The binder covered a patch of glutathione S-transferase A from the plaice, Pleuronectes platessa, formed mainly by helices and loops near the enzyme's C terminus. This surface mixed nonpolar side chains with exposed backbone and several charged groups.

Target sequence: MAKDMTLLWGSGSPPCWRVMIVLEEKNLQAYNSKLLSFEKGEHKSAEVMSMNPRGQLPSFKHGSKVLNESYAACMYLESQFKSQGNKLIPDCPAEQAMMYQRMFEGLTLAQKMADVIYYSWKVPEAERHDSAVKRNKENLSTELKLWEEYLQKTSGSFVAGKSFSLADVSVFPGVAYLFRFGLTEERYPQLTAYYNSLKERPSIKASWPPTWLESPQGQDMLKDV

Starting minibinder, 89 residues: MREAIREALERAAEALREYMPVESVFINFYSVRSAATGKPVTAIQLVTRGTDADGERVAAVFNILVDDPDAVDPDELYEAAVEELRRSR

Modelled complex:
Amino acid sequence: MAKDMTLLWGSGSPPCWRVMIVLEEKNLQAYNSKLLSFEKGEHKSAEVMSMNPRGQLPSFKHGSKVLNESYAACMYLESQFKSQGNKLIPDCPAEQAMMYQRMFEGLTLAQKMADVIYYSWKVPEAERHDSAVKRNKENLSTELKLWEEYLQKTSGSFVAGKSFSLADVSVFPGVAYLFRFGLTEERYPQLTAYYNSLKERPSIKASWPPTWLESPQGQDMLKDV
Amino acid sequence: MREAIREALERAAEALREYMPVESVFINFYSVRSAATGKPVTAIQLVTRGTDADGERVAAVFNILVDDPDAVDPDELYEAAVEELRRSR
Repeated sequence: MAKDMTLLWGSGSPPCWRVMIVLEEKNLQAYNSKLLSFEKGEHKSAEVMSMNPRGQLPSFKHGSKVLNESYAACMYLESQFKSQGNKLIPDCPAEQAMMYQRMFEGLTLAQKMADVIYYSWKVPEAERHDSAVKRNKENLSTELKLWEEYLQKTSGSFVAGKSFSLADVSVFPGVAYLFRFGLTEERYPQLTAYYNSLKERPSIKASWPPTWLESPQGQDMLKDV
Repeated sequence: MREAIREALERAAEALREYMPVESVFINFYSVRSAATGKPVTAIQLVTRGTDADGERVAAVFNILVDDPDAVDPDELYEAAVEELRRSR
């Protein structure tokens, strides 16, 4: 039961999607879901600012608790609702350590993606350099080859081991974002197989960004990565 | 009126019972902007959930974008939902 839960979220945002996947995995339906528009600046609205002083999404509330970091919200939901839905953190300490390692490496991946995808948004035109773009794409390509190896070694559809975990929750939305921006499937067969497998998972299908139900425009940004 | 859409999707979920367990049905409407046109559109989502004979959780999902939900033909929506749910199970 999703009583006293509110999620302020934006479609297509990987951090928002992480929280929604966990909510689905825990069978927490009928929470107060408020889809906000980044385009209209609603993430800077008084409602968002009253919960999150950074004016960012997601912002998650359960009773009196407000959690603005998606990882913290996901870990909270796993801990609070440990006895329902699917287990997302393994009990074995060694497996748990590998799960956390992949989960936090997801932040490194996200940073390297942002350096490429948001470069022109973050860097004023007068300060842009072709050498920085090339370096950022090389850094992302090197990182993706590591994720290819991680997936090869697990012998399965999951990044940290034999079962779906918070590592996959943290990483899959970023992987989906890569393919939406034109990552070449032939260069990354393991990530492609991972994407195609997990996009059919019920929790992920049920949380699929509504704006992504149509083909994207400008989907070749990562074509040469 | 969204009642006809809900009824059509509930009928599609009932038809799915011939192929998989359905214990709960959720129907959501989201106002979003089309990535192709930039104009407001409605995302309509049907989610079914159940438990199979082995105790495993199962679900089926139908998602669609429409320009005007009041102009949707409920019979056409039903047929589209049934077809998609059969493919996605």

All structures and outcomes here were computed rather than measured, so each statement about binding is a prediction from a modeled interface.

The binder met the target with three strands. In the first, Tyr30 lay against target Trp9, Leu35 and Pro210, Val32 touched target Pro210 and Thr211, and Arg33 paired with target Glu39. Binder Ser34 and the following loop hydrogen-bonded to target Glu214. In the second strand, Gln45 and Val47 met target Ala206, and Arg49 paired with target Glu24. In the third, Ala59, Val61, Asn63 and Leu65 followed the target from Pro202 to Glu214.

## Mutant 1: Y30T+A35R

The Y30T+A35R mutant was predicted to bind far less strongly than the starting design, which remained the working design. It could not be placed reliably on the target. Threonine probably could not span the nonpolar patch that the ring of binder Tyr30 had covered, while arginine at position 35 may have disturbed the loop bonded to target Glu214. Neither change was tested alone.

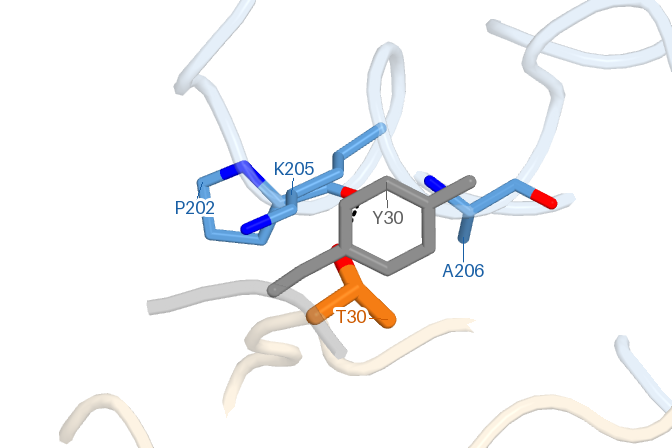
Y30T is shown with the old binder laid onto the new pose, the old side chain gray, the new one orange, and target Pro202, Lys205 and Ala206 blue. Dashes in these pictures mark polar contacts in a single prediction; some don't hold up in repeat predictions, and the text doesn't count them.

## Mutant 2: S34D+R49S

Given S34D+R49S, predicted binding dropped steeply, and no dependable binding arrangement emerged. Aspartate put a negative charge where binder Ser34 had hydrogen-bonded to the acidic target Glu214. Serine lacked the charge and reach with which binder Arg49 had engaged target Glu24 and Gln29. Either change, or both, could have been responsible.

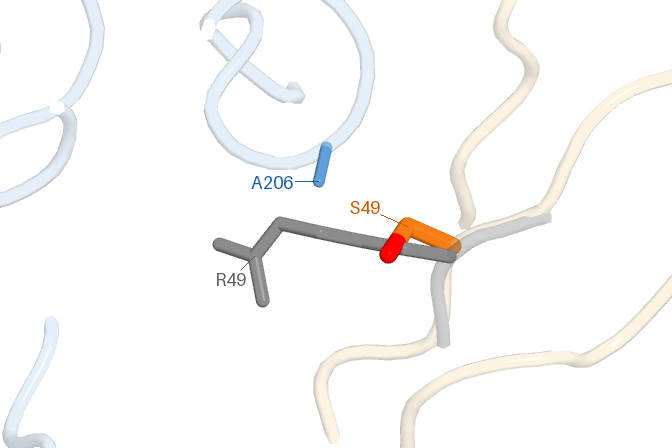
R49S is shown near target Ala206, with the old binder laid onto the new pose.

## Mutant 3: V41R+Q45R

The modeled interaction with the target benefited greatly from V41R+Q45R, and this mutant became the working design. Binder Val41 had made no lasting contact, whereas Arg41 formed a salt bridge with target Glu214. Binder Gln45 had hydrogen-bonded to the backbone of target Ala206, and Arg45 extended that bonding to target Lys205 and Trp208 while resting against Pro210.

Arginine is long and ends in a fan of hydrogen-bond donors, which suits a cluster of backbone carbonyls. Binder Ala59 and Asn63 also gained hydrogen bonds, to target Lys205 and Pro210 respectively. This mutant alone could not divide the credit between the changes.

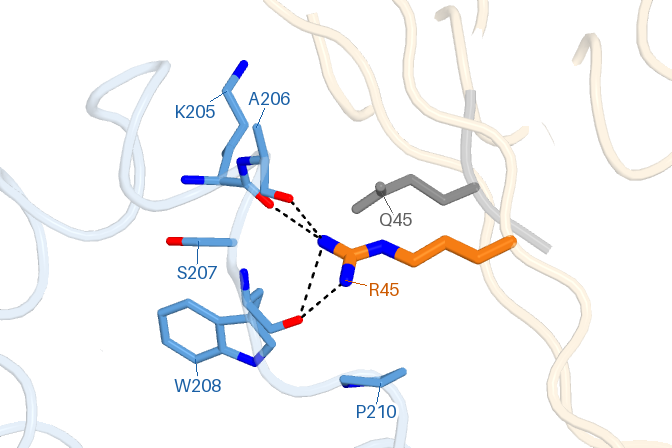
Q45R is shown with target Lys205, Ala206, Ser207, Trp208 and Pro210.

## Mutant 4: R33Q

Applied to the working design, R33Q was predicted to be roughly neutral for binding and was not kept. Binder Arg33 had leaned on target Glu39, without a salt bridge in this background, and Gln33 only grazed target Glu39 and Lys40. The positive charge therefore seemed to contribute little.

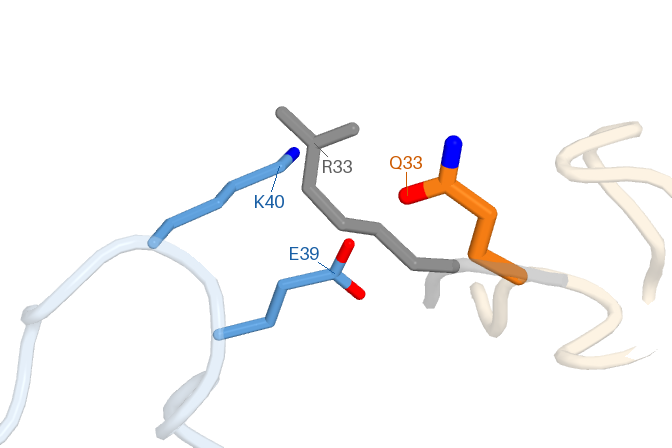
R33Q is shown beside target Glu39 and Lys40.

## Mutant 5: V32L

The binding prediction for V32L was essentially no change, so valine stayed. Binder Val32 had touched target Thr211, and the longer leucine reached Pro210 as well. Small losses elsewhere, including the hydrogen bond from binder Arg57 to target Asn27, may have offset the extra packing.

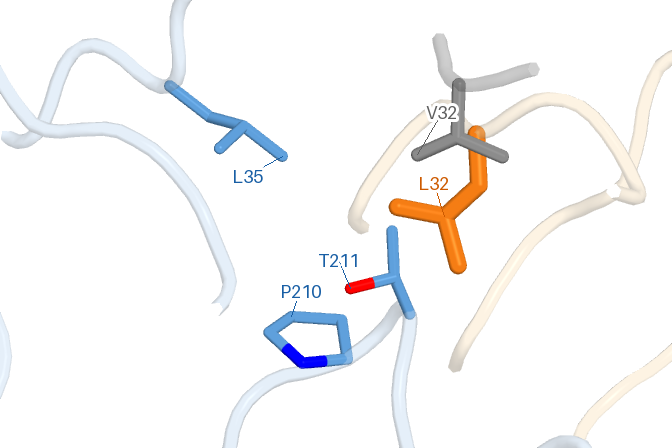
V32L is shown with target Leu35, Pro210 and Thr211.

## Mutant 6: R45Q

The R45Q mutant was predicted to bind less strongly than the working design. Glutamine merely brushed target Ala206 and Trp208, giving up the arginine's hydrogen bonds to the target backbone. Because binder Arg41 was still present, this reversal isolated position 45 and showed that its arginine contributed in its own right.

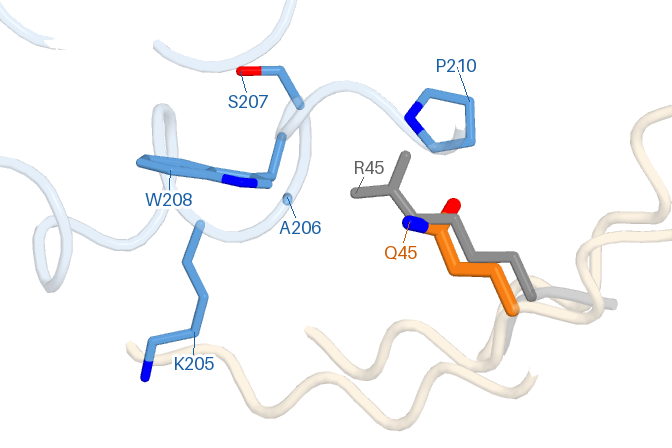
R45Q is shown with target Lys205, Ala206, Ser207, Trp208 and Pro210.

## Mutant 7: L65H

With L65H, predicted binding fell sharply, and the binder's placement became uncertain. Binder Leu65 had nestled against target Leu213 and Glu214. The flat, polar ring of histidine was probably a poor substitute for an aliphatic side chain beside the target's leucine.

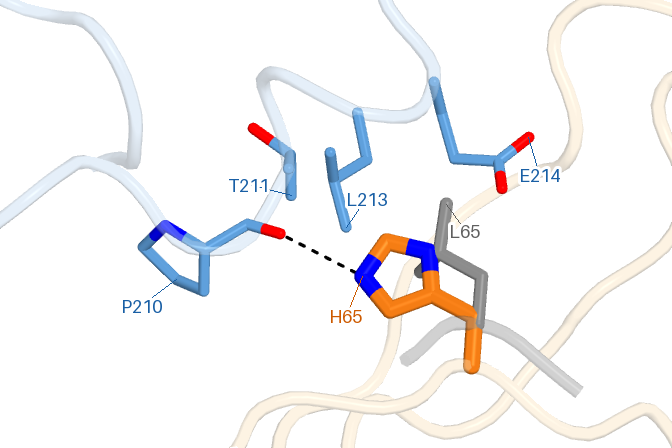
L65H is shown with target Pro210, Thr211, Leu213 and Glu214.

## Mutant 8: V47T

The modeled interaction was largely unaffected by V47T, which was not carried forward. Binder Val47 had sat against target Ala206, a contact that became marginal with threonine. The two side chains are similar in size and branching, which may explain why the added hydroxyl was tolerated.

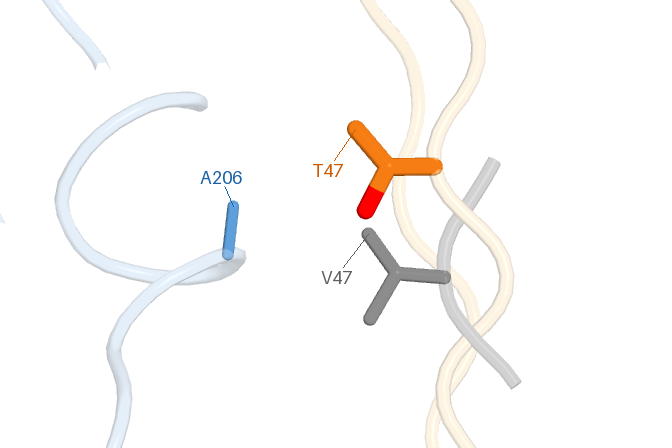
V47T is shown beside target Ala206.

## Mutant 9: N63M

N63M was predicted to be detrimental to binding. Binder Asn63 had touched target Leu213 and hydrogen-bonded to the backbone of target Pro210. Methionine packed against both but could not donate that bond, and binder Arg45 lost its bond to target Trp208. Extra nonpolar bulk apparently did not make up for the disturbed polar contacts.

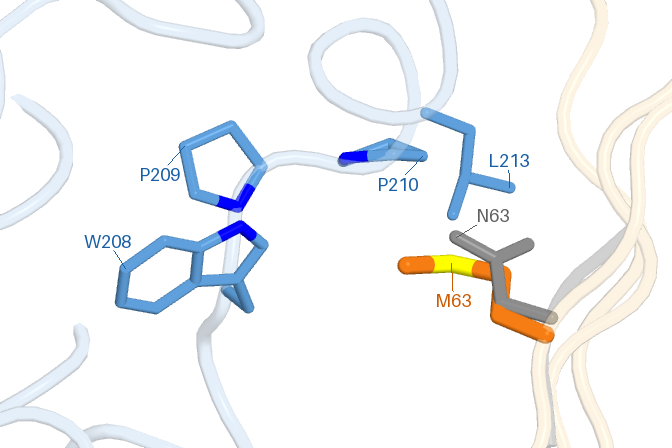
N63M is shown with target Trp208, Pro209, Pro210 and Leu213.

## Mutant 10: S88D

For S88D, the prediction was no appreciable change in binding, and serine was retained. Ser88, in the binder's second helix, had made a backbone hydrogen bond to target Lys205, whereas Asp88 found no consistent partner. That bond seemed dispensable, and an acid near a lysine did not guarantee a salt bridge.

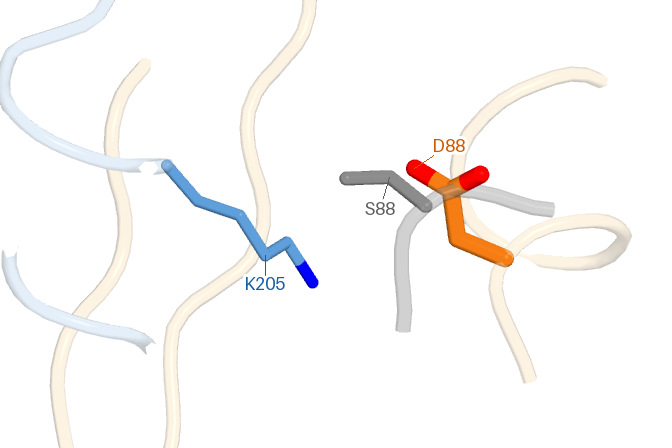
S88D is shown near target Lys205.

## Mutant 11: V61F

The V61F mutant was expected to bind about as strongly as the working design and was set aside. Binder Val61 had touched target Lys205, and the phenyl ring spread onto Pro202 and Ala206 too. However, binder Ala59 lost its contacts with target Pro202 and Lys205, so the ring may simply have taken over from a neighbor.

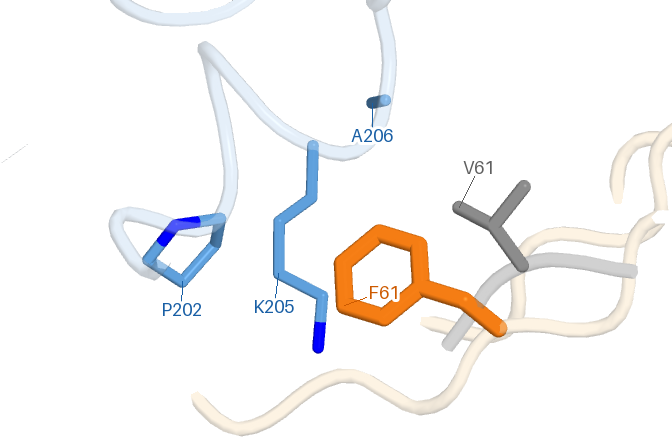
V61F is shown with target Pro202, Lys205 and Ala206.

## Mutant 12: R41N

Given R41N, predicted binding rose slightly, and this mutant became the working design. The salt bridge to target Glu214 disappeared, and binder Asn41 made no persistent contact. Meanwhile binder Ala36 gained a backbone hydrogen bond to that same glutamate and touched target Gln217, although binder Ala59 and Asn63 lost hydrogen bonds. The smaller residue may have let the loop settle. The salt bridge was evidently unnecessary, which pointed to Arg45 as the main source of the gain in mutant 3.

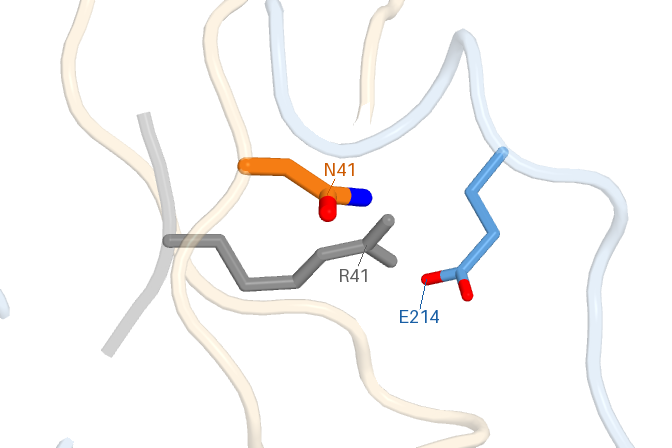
R41N is shown near target Glu214.

## Mutant 13: V32L

When V32L was tried in the Asn41 background, the modeled interaction benefited, and the change joined the working design. Leucine again added target Pro210 to valine's contact with Thr211, and binder Arg45 now lay against target Trp208. Leucine suits the nonpolar face of a proline, but it had made the same contacts in mutant 5 without benefit. Those contacts did not explain the difference, and the effect may have depended on the background.

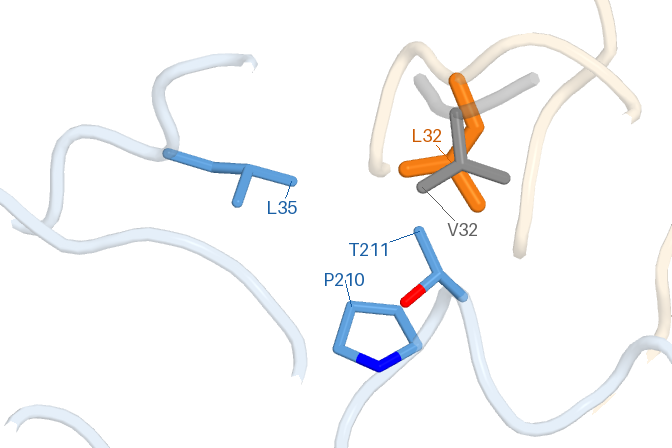
V32L is shown against target Leu35, Pro210 and Thr211.

## Mutant 14: N63D

Applied to this binder, N63D was predicted to weaken binding. Asparagine and aspartate both touched target Leu213, and the earlier bond to target Pro210 was already absent, so direct contacts offered no explanation. As the two residues have nearly the same shape, the likely cost was a negative charge beside nonpolar surface and backbone carbonyls.

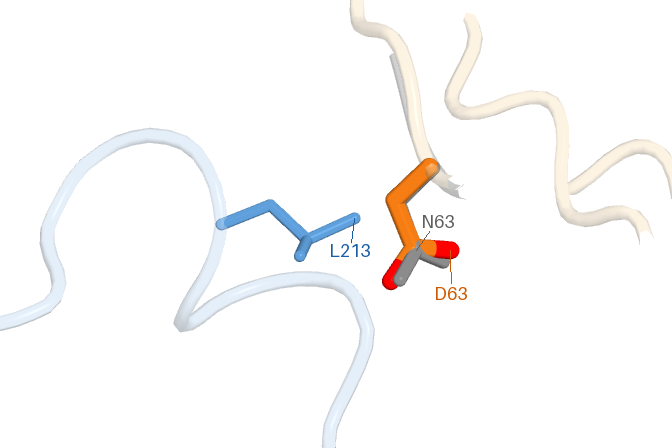
N63D is shown beside target Leu213.

## Mutant 15: R45E

The binding prediction for R45E was a large loss. Binder Arg45 had hydrogen-bonded to the backbone of target Ala206 and Trp208, whereas Glu45 held no stable contact. A carboxylate cannot donate hydrogen bonds to carbonyl oxygens and tends to repel them, which could explain why the penalty was larger than for neutral glutamine.

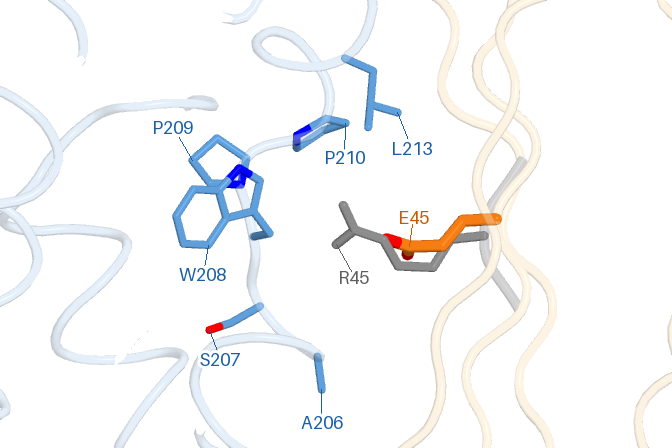
R45E is shown with target Ala206 through Pro210 and Leu213.

## Mutant 16: L65M

The L65M mutant was predicted to bind more weakly than the working design. Methionine kept leucine's contacts with target Leu213 and Glu214, so no missing partner at this position explained the result. Its flexible, unbranched chain may have fitted less snugly. Binder Arg89 also came close to target Lys205, a possible source of repulsion.

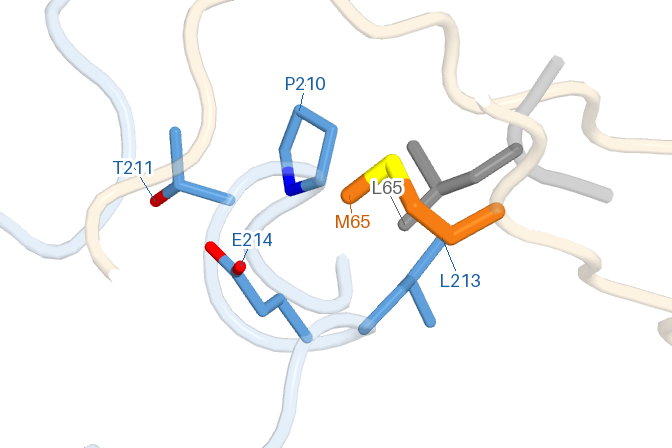
L65M is shown with target Pro210, Thr211, Leu213 and Glu214.

## Mutant 17: A35K+R57L

With A35K+R57L, predicted binding stayed about level, and neither change was kept. Binder Lys35 preserved alanine's hydrogen bond to target Glu214, plausibly because that bond came from the backbone. Binder Arg57 had only skimmed target Asn27 and Pro202, and Leu57 settled against target Asn27 and Gly85. Both positions appeared tolerant, although opposing effects could have canceled.

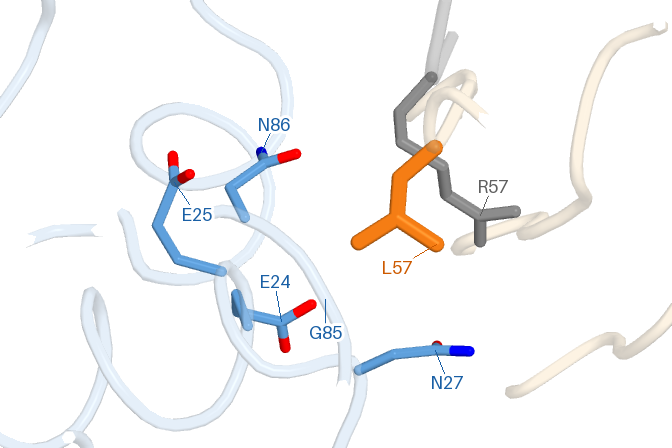
R57L is shown with target Glu24, Glu25, Asn27, Gly85 and Asn86.

## Mutant 18: F26Q

The modeled interaction benefited from F26Q, which entered the working design. Binder Phe26 had rested on target Gln29 and Ala30, while Gln26 made no regular contact. Binder Ser88 gained a backbone hydrogen bond to target Lys205, but that bond had seemed dispensable in mutant 10, so the contacts left the gain unexplained. A polar residue may simply have suited this edge of the interface better.

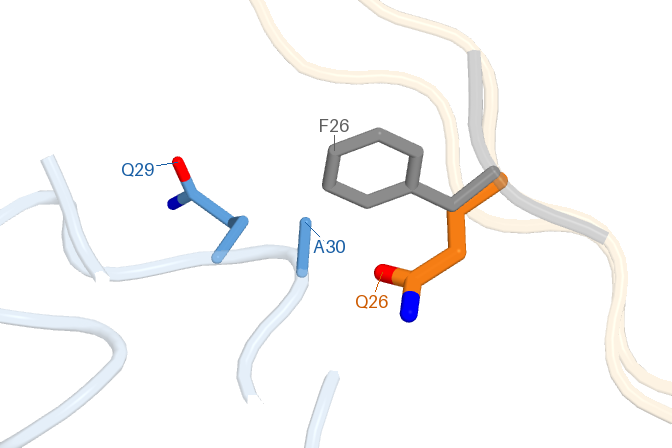
F26Q is shown near target Gln29 and Ala30.

## Mutant 19: R57D+L65I

R57D+L65I was predicted to be detrimental to binding, and the working design stood. Binder Arg57 had hydrogen-bonded to target Asn27 in this background, whereas Asp57 touched target Pro202 instead. Binder Ile65 kept leucine's partners, but binder Ala35 and Ala36 lost their backbone bonds to target Glu214. Isoleucine branches closer to the backbone and may have shifted the local fit, though its effect could not be separated from the charge reversal at position 57.

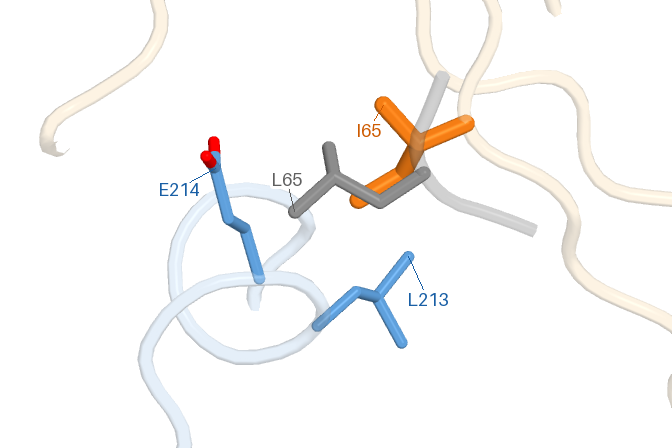
L65I is shown with target Leu213 and Glu214.

## The final design and what the target favored

The best design was mutant 18, which differed from the start by F26Q+V32L+V41N+Q45R. Its interface was modeled with confidence, and its predicted binding was far better than that of the starting design.

Final sequence: MREAIREALERAAEALREYMPVESVQINFYSLRSAATGKPNTAIRLVTRGTDADGERVAAVFNILVDDPDAVDPDELYEAAVEELRRSR

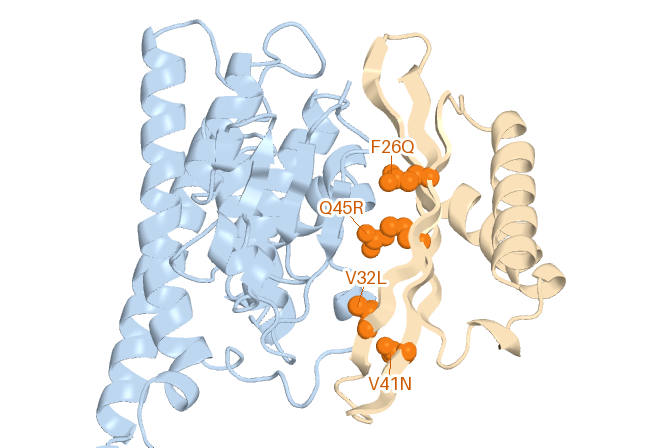
The whole final complex is shown with the target pale blue, the binder pale orange and the side chains that differ from the start as orange spheres.

The predictions pointed most clearly to binder positions 45, 63 and 65. They favored arginine at 45, donating hydrogen bonds to the target backbone around Ala206 and Trp208, over glutamine and especially glutamate. Beside target Leu213, they favored a small, neutral asparagine at 63 over methionine or aspartate, and leucine at 65 over methionine and especially histidine.

Around this core, the predictions favored leucine at binder position 32, against target Pro210 and Thr211, at least with Asn41 present. Neutral polar residues did best at 26 and 41, where no direct contact was needed. Binder Tyr30, Ser34 and Arg49 looked worth preserving, as did the loop's backbone bonds to target Glu214, although that evidence came mainly from paired changes. Binder positions 33, 47, 61 and 88 tolerated the substitutions tried.

The predictions argued against acidic side chains facing the target's backbone carbonyls and against reshaping the leucine at 65. They also gave no reason to add a salt bridge or a larger side chain for its own sake, since extra contacts did not reliably improve predicted binding.